Q: How does a small helical protein grip a surface where acidic loops sit beside exposed nonpolar and aromatic side chains? Charged groups give up water reluctantly, and nonpolar ones need a close fit. That is the problem posed by this site on immunity protein Imm1 from Actinokineospora.

The target sequence is: MTLLAHYSPDDADGVVLATERDVDAFIERLHRDSLRYRARLLAQLYVEDDDSDTAPEIGLGIDHHQALLSYSGHGFDGIWVSTDGNGRPADEHELTFDFMGNLTEFPAHALLPLDRIRIALYDLLATNGQRPTTLDWAPLA

The starting minibinder, 67 residues long, is: SVAEVIREAKRFSAVNPSSERKRFLRLARRVLEEGDEEALRELEELAELFKRVYEERVKAWNRLRGR

Folding the sequences together gives this model.
Amino acid sequence: MTLLAHYSPDDADGVVLATERDVDAFIERLHRDSLRYRARLLAQLYVEDDDSDTAPEIGLGIDHHQALLSYSGHGFDGIWVSTDGNGRPADEHELTFDFMGNLTEFPAHALLPLDRIRIALYDLLATNGQRPTTLDWAPLA
Amino acid sequence: SVAEVIREAKRFSAVNPSSERKRFLRLARRVLEEGDEEALRELEELAELFKRVYEERVKAWNRLRGR
Repeated sequence: MTLLAHYSPDDADGVVLATERDVDAFIERLHRDSLRYRARLLAQLYVEDDDSDTAPEIGLGIDHHQALLSYSGHGFDGIWVSTDGNGRPADEHELTFDFMGNLTEFPAHALLPLDRIRIALYDLLATNGQRPTTLDWAPLA
Repeated sequence: SVAEVIREAKRFSAVNPSSERKRFLRLARRVLEEGDEEALRELEELAELFKRVYEERVKAWNRLRGR
């Protein structure tokens, strides 16, 4: 139904994402700030009013015209990240994403074209936080 | 009020690790639904920690913007 998104203290209460248009505006803002501050930014998304122990927690990382999602909760054990579906393991390097000074590393293979992540966020919104089925997922090591 | 303390602390909780955020939410429920006095003390301590962490995150964000 509605997601709350955080990446900046300018929106301490979180940005409300209720529609696909809200998702688009949020992505545009995150992308613009990422370029302006020359940083891979990470946003944390929650389902509004889901305070359960299994409530999903979603990370949205952005790097130029690529993005990644991380997902935990709703019966999935541990943290999962988007992947291109090839399961590439070797020589994988990690990229650092910044969530208001909390630096998180994700494997480079988690990055997908931004438009694919946008569609996955629409699915996330439509299903009220279920893990998008429009992406392949790998466990975060 | 207790409800106001919870709302403010929840607002700050987003920048904390998942386990701490979920612990806060469980404590808040015990306080609001059961009037659990021990949970209230733990909740108040955690809420103060969340506020201090959030203040450090604001500083980190401002440093990022200043680059």

A: All structures and binding outcomes here are computed predictions, not measurements. Each variant is built on the best design so far, called the reference, and compared with it. Edits are always in the binder.

Q: Take Ala14 to Pro with Val15 to Ala, in helix 1. Ala14 rests against target His6 and makes a backbone hydrogen bond to Tyr46, while Val15 covers target Phe99 and Met100. A colleague and I disagree about the effect. What is your opinion?

A: Predicted binding is weaker, so the start remains the reference. Pro14 touches target His6 and Tyr46 without the hydrogen bond, and Ala15 only grazes target Phe99, although binder Arg29 gains a bond to the backbone of target Asp51. Proline's missing amide hydrogen or alanine's shorter reach could be responsible.

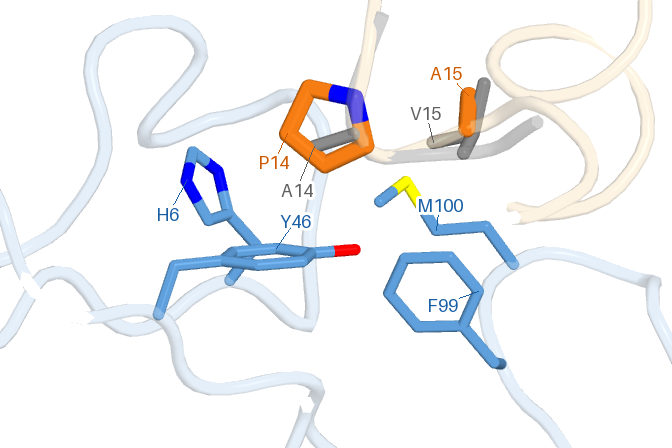
Ala14 to Pro and Val15 to Ala near target His6, Tyr46, Phe99 and Met100, with old side chains gray, new ones orange and target residues blue. Throughout, dashed lines are the polar contacts of just the one model drawn; the text goes by what most predictions agree on, which may be fewer bonds.

Q: In helix 2, Arg21 lies against target Tyr46. Does Arg21 to Leu enhance binding?

A: No, it greatly reduces modelled binding. Leucine finds no lasting partner, and helix 1 loses its salt bridges to target Asp51 and Asp13 and its hydrogen bond to Tyr46. The long arginine may help seat the neighboring helix too.

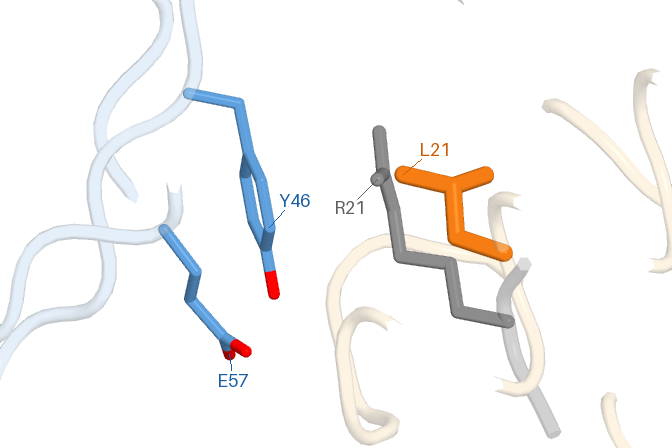
Arg21 to Leu, with target Tyr46 and Glu57.

Q: In helix 3, Tyr54 touches target Pro9. Trp61 contacts target Tyr7, Ser8, Pro9, Tyr37 and Leu41, and hydrogen-bonds to that serine. Does Tyr54 to Trp with Trp61 to Phe help or hurt?

A: It helps, by prediction, and both edits enter the reference. Trp54 spans target Pro9, Ala12 and Met100. Phe61 gives up target Leu41 and the Ser8 hydrogen bond but reaches Met100. Binder Leu64 adds target Ala39, and binder Arg29 bonds to the backbone of target Asp51. Broader nonpolar coverage probably explains the gain, though neither edit can be credited alone.

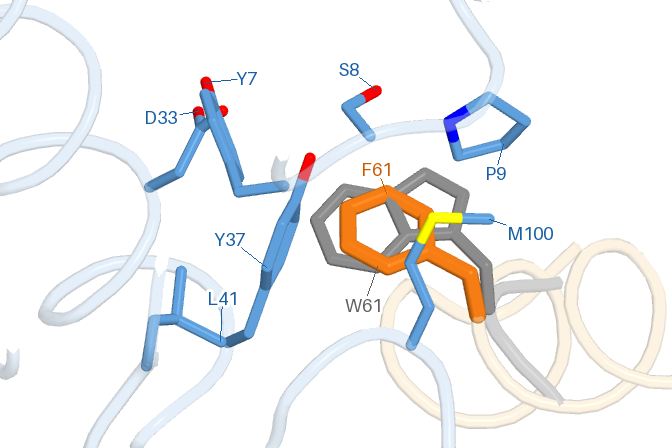
Trp61 to Phe, with target Tyr7, Ser8, Pro9, Tyr37, Leu41 and Met100.

Q: Further along helix 3, Arg65 forms a salt bridge with target Asp10 and leans on Tyr37. Is Arg65 to Glu worth pursuing?

A: No, it is expected to bind far worse. Glutamate still touches target Tyr37 and hydrogen-bonds to it, but the salt bridge disappears and binder Leu64 leaves target Ala39. The reversed charge likely turns attraction to target Asp10 into repulsion.

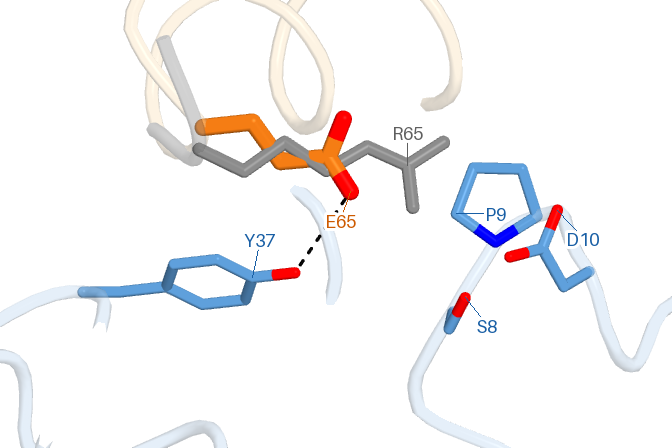
Arg65 to Glu, with target Ser8, Pro9, Asp10 and Tyr37.

Q: Arg57, also in helix 3, lies across target Met100 and Asn102. Should Arg57 to Ala count as a gain of binding?

A: No, it is computed to be about neutral and is not kept. Alanine retains only target Met100, and binder Ala14 loses its hydrogen bond to target Tyr46. These losses do not explain why so little changes.

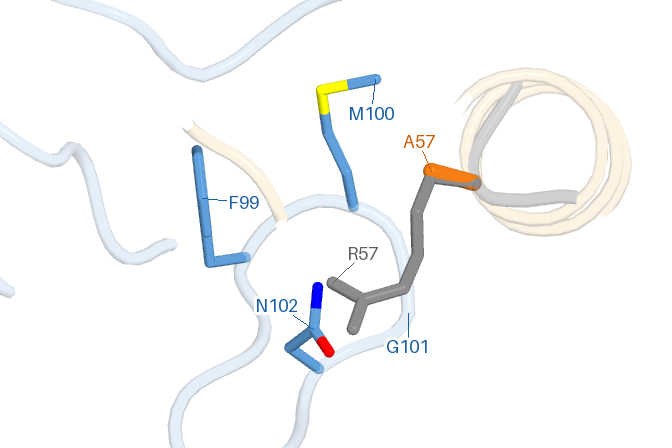
Arg57 to Ala, with target Phe99, Met100, Gly101 and Asn102.

Q: Lys22 in helix 2 touches target Asp53 and hydrogen-bonds to the target backbone at Asp53 and Ala55. Would binding be better or worse after Lys22 to His?

A: Worse, the prediction says. Histidine stays against target Asp53 but drops the backbone bonds, while binder Arg11 picks up target Ala12. A short, mostly neutral ring probably serves those carbonyls less well than a flexible, charged amine.

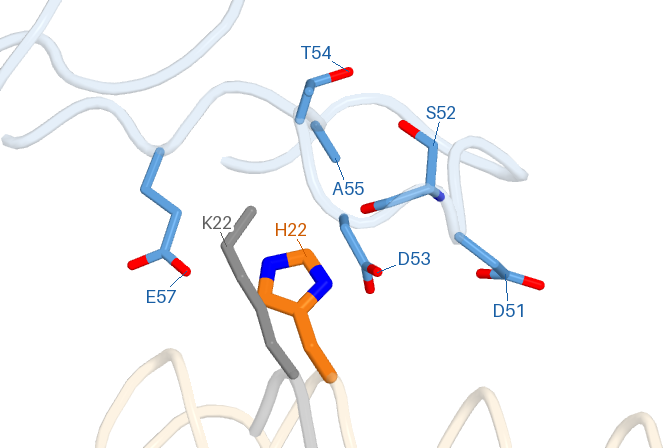
Lys22 to His, with target Asp53, Ala55 and Glu57.

Q: Trp54 covers target Pro9, Ala12 and Met100, and Arg65 engages target Asp10 and Tyr37. My colleague wonders how Trp54 to Lys with Arg65 to Trp compares with the reference. What do you think?

A: It is predicted to bind far more poorly. The binder cannot be placed reliably, so no new contacts can be described. Removing a nonpolar anchor and a salt bridge together is a plausible cause.

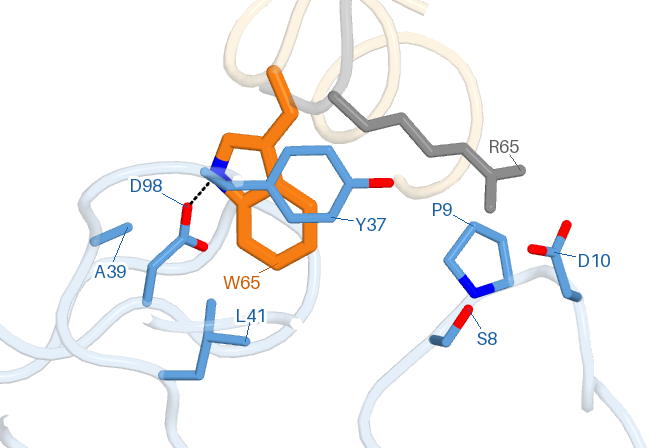
Arg65 to Trp, with target Pro9, Asp10, Tyr37 and Leu41.

Q: Ser18 in helix 2 hydrogen-bonds to target Glu57. Does Ser18 to Ala strengthen binding?

A: No, it weakens computed binding. Alanine merely brushes target Glu57, which suggests that the serine hydroxyl is a useful partner for that carboxylate.

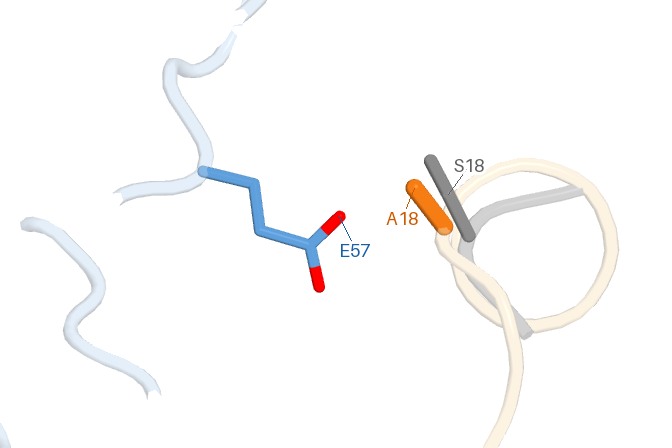
Ser18 to Ala, with target Glu57.

Q: Lys10 in helix 1 makes a salt bridge with target Asp51. Does Lys10 to Tyr help or hurt?

A: It hurts in the model. Tyrosine holds no stable contact, binder Arg26 stops resting on target Asp53, and binder Arg29 loses its bond to the backbone of target Asp51. The lysine may help hold this acidic loop against helix 2.

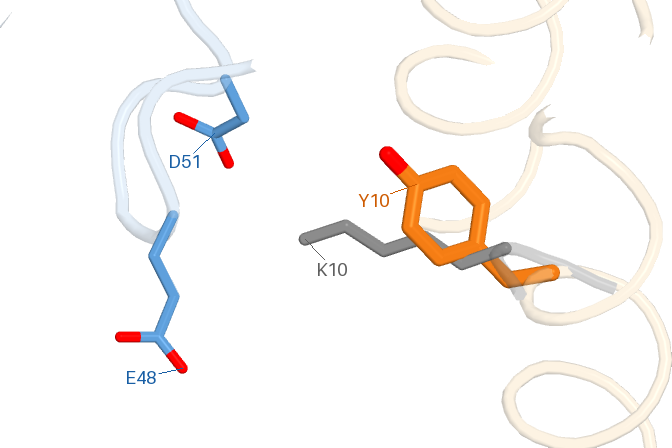
Lys10 to Tyr, with target Glu48 and Asp51.

Q: With Lys10 paired to target Asp51, and Trp54 over target Pro9, Ala12 and Met100, is Lys10 to Leu plus Trp54 to Tyr worth pursuing?

A: No, predicted binding is much worse. Leu10 has no steady partner, Tyr54 keeps only target Met100, and binder Arg26 again loses its packing against target Asp53. Both the lost charge and the smaller ring may contribute.

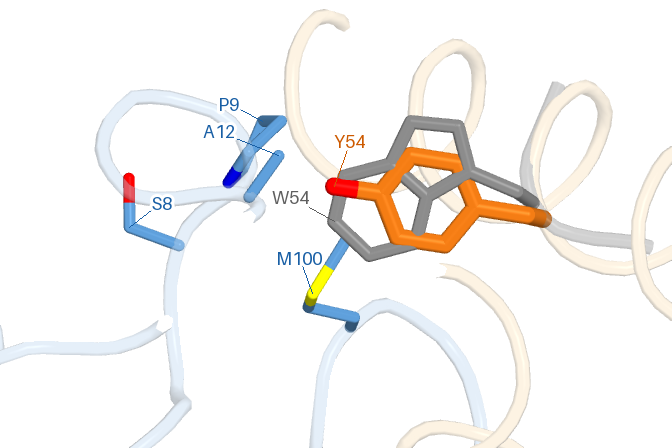
Trp54 to Tyr, with target Ser8, Pro9, Ala12 and Met100.

Q: Leu25 in helix 2 sits against target Asp51. Should Leu25 to Phe be considered a gain-of-binding variant?

A: Yes, it gains predicted binding and becomes the reference. Phenylalanine meets the same aspartate, and binder Arg11 gains contact with target Ala12. The broad ring may cover the loop more fully, though the contacts alone do not settle the reason.

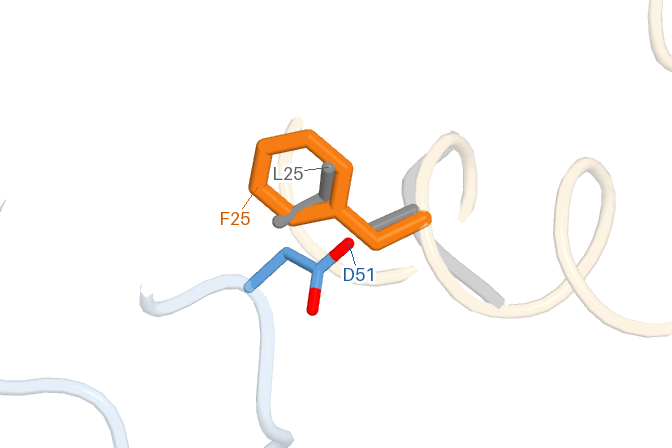
Leu25 to Phe, with target Asp51.

Q: Its neighbor Arg26 rests on target Asp53 and forms a salt bridge with it. Would binding be better or worse after Arg26 to His?

A: Neither, it is expected to be similar, and the reference stands. Histidine makes no persistent contact, so that bridge apparently adds little, perhaps because water competes for it.

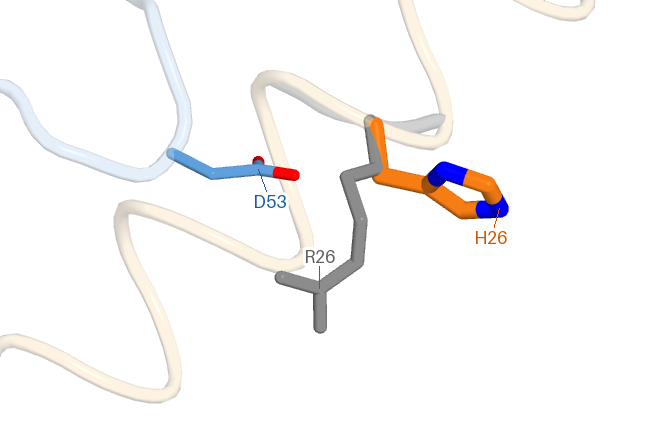
Arg26 to His, with target Asp53.

Q: Arg11 in helix 1 touches target Ala12 and forms a salt bridge with Asp13. Arg57 now bonds to the backbone of target Phe99, besides touching Met100 and Asn102. A colleague and I are debating Arg11 to Leu with Arg57 to Thr. How does it fare?

A: Modelled binding is far poorer. Leu11 touches target Asp13 without pairing charges, and Thr57 keeps only target Met100. Binder Phe61 and Leu64 lose target Tyr7 and Ala39, respectively. Since alanine is tolerated at binder position 57, suspicion falls on losing Arg11, but threonine, which suits helices poorly, may share the blame.

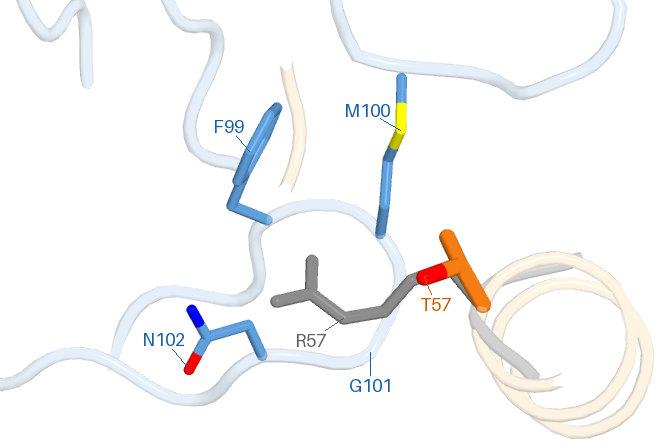
Arg57 to Thr, with target Phe99, Met100, Gly101 and Asn102.

Q: Starting from those same contacts with target Phe99, Met100 and Asn102, does Arg57 to Asn alone enhance binding?

A: No, it reduces predicted binding. Asparagine hydrogen-bonds to target Asn102 and the Met100 backbone. Binder Val15 gains a backbone bond to target Asn102 and binder Arg67 a salt bridge to target Asp10, but binder Phe61 loses target Tyr7. The new polar links may come at the expense of helix 3's fit.

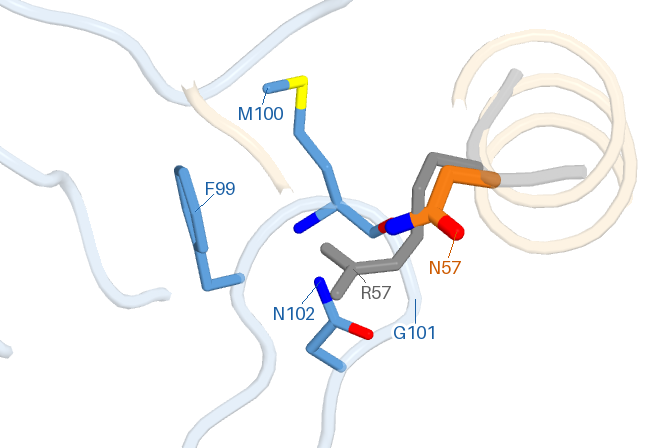
Arg57 to Asn, with target Phe99, Met100, Gly101 and Asn102.

Q: Val5 in helix 1 has no regular target contact, while Lys22 bonds to the target backbone at Asp53 and Ala55. Does Val5 to Leu with Lys22 to Arg help or hurt?

A: Neither, as computed, so the pair is not kept. Leu5 stays off the interface. Arg22 preserves the backbone bonds and adds a salt bridge to target Glu57, while binder Arg11 loses target Ala12. Alongside the histidine result, this suggests that the backbone bonds are what count here.

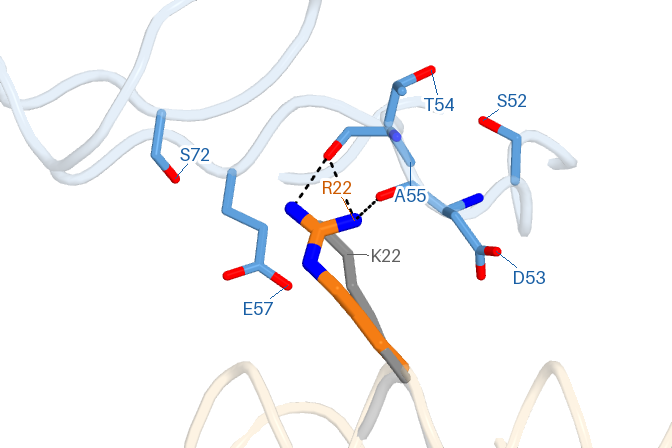
Lys22 to Arg, with target Asp53, Ala55 and Glu57.

Q: Ser19 in helix 2 has no lasting partner on the target. Is Ser19 to Asp worth pursuing?

A: Not for binding, which is predicted to be about unchanged, so serine stays. Aspartate also finds no partner, and binder Arg11 slips off target Ala12. The added charge is probably too distant to matter.

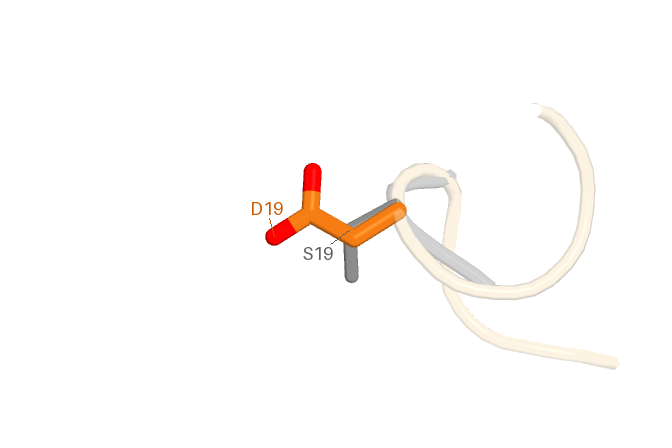
Ser19 to Asp, with no target residue close enough to draw.

Q: Asn16, in the loop after helix 1, also makes no steady contact. Is Asn16 to Ala a gain-of-binding variant?

A: No, the modelled effect is roughly neutral and the reference holds. Alanine likewise stays clear of the target, so the amide seems dispensable.

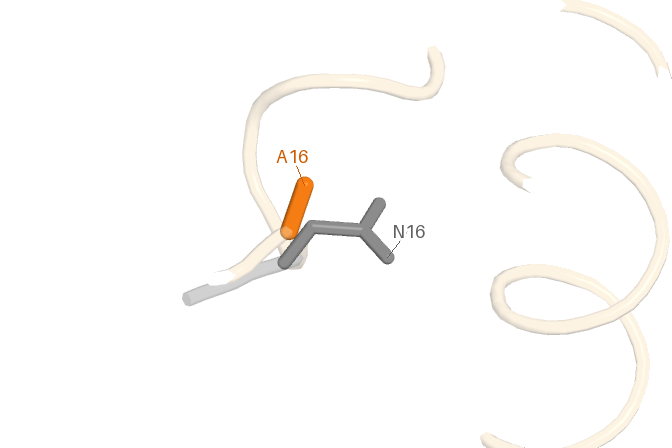
Asn16 to Ala, with no target residue near enough to show.

Q: Phe61 nestles among target Tyr7, Ser8, Pro9, Tyr37 and Met100. Would binding be better or worse after Phe61 to Met?

A: Worse, according to the prediction. Methionine keeps only target Pro9 and Met100. Binder Arg65 gains hydrogen bonds to target Ser8 and Tyr37, but binder Arg11 and Leu64 lose target Ala12 and Ala39, respectively. A slim, flexible chain probably fills this patch less well than a ring.

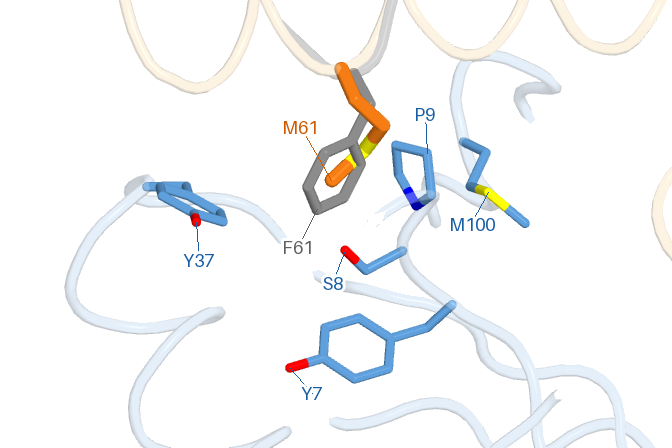
Phe61 to Met, with target Tyr7, Ser8, Pro9, Tyr37 and Met100.

Q: Which design comes out best overall?

A: The one carrying Leu25 to Phe, Tyr54 to Trp and Trp61 to Phe. It is predicted to bind far better than the start, with a confidently modelled interface.

Its sequence is: SVAEVIREAKRFSAVNPSSERKRFFRLARRVLEEGDEEALRELEELAELFKRVWEERVKAFNRLRGR

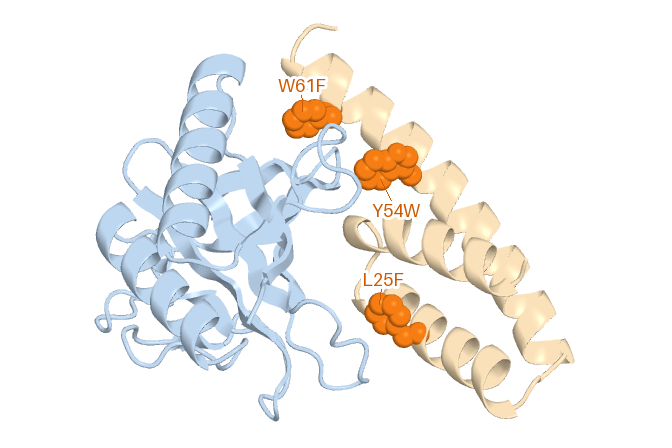
The whole final complex, with the target pale blue, the binder pale orange and side chains that differ from the start as orange spheres.

Q: What does this target want from a binder?

A: The predictions favor aromatic cover around target Pro9 and Met100, supplied by binder Trp54 and Phe61 together, plus binder Phe25 against target Asp51.

Around those rings they favor positive charges and hydrogen-bond donors: binder Arg21 at target Tyr46 and Glu57, binder Arg65 at target Asp10, binder Ser18 at target Glu57, and lysine or arginine at binder position 22 for the target backbone. Binder Lys10 appears useful, although its salt bridge is absent from the final model. The case for binder Arg11, Ala14 and Val15 rests on paired edits.

Binder positions 5, 16, 19 and 26 tolerate the replacements tried, and position 57 accepts alanine but not asparagine. The predictions disfavor reversing the charge at binder position 65, putting leucine at 21 or giving up the ring at 61. Extra polar contacts alone are no assurance of better predicted binding.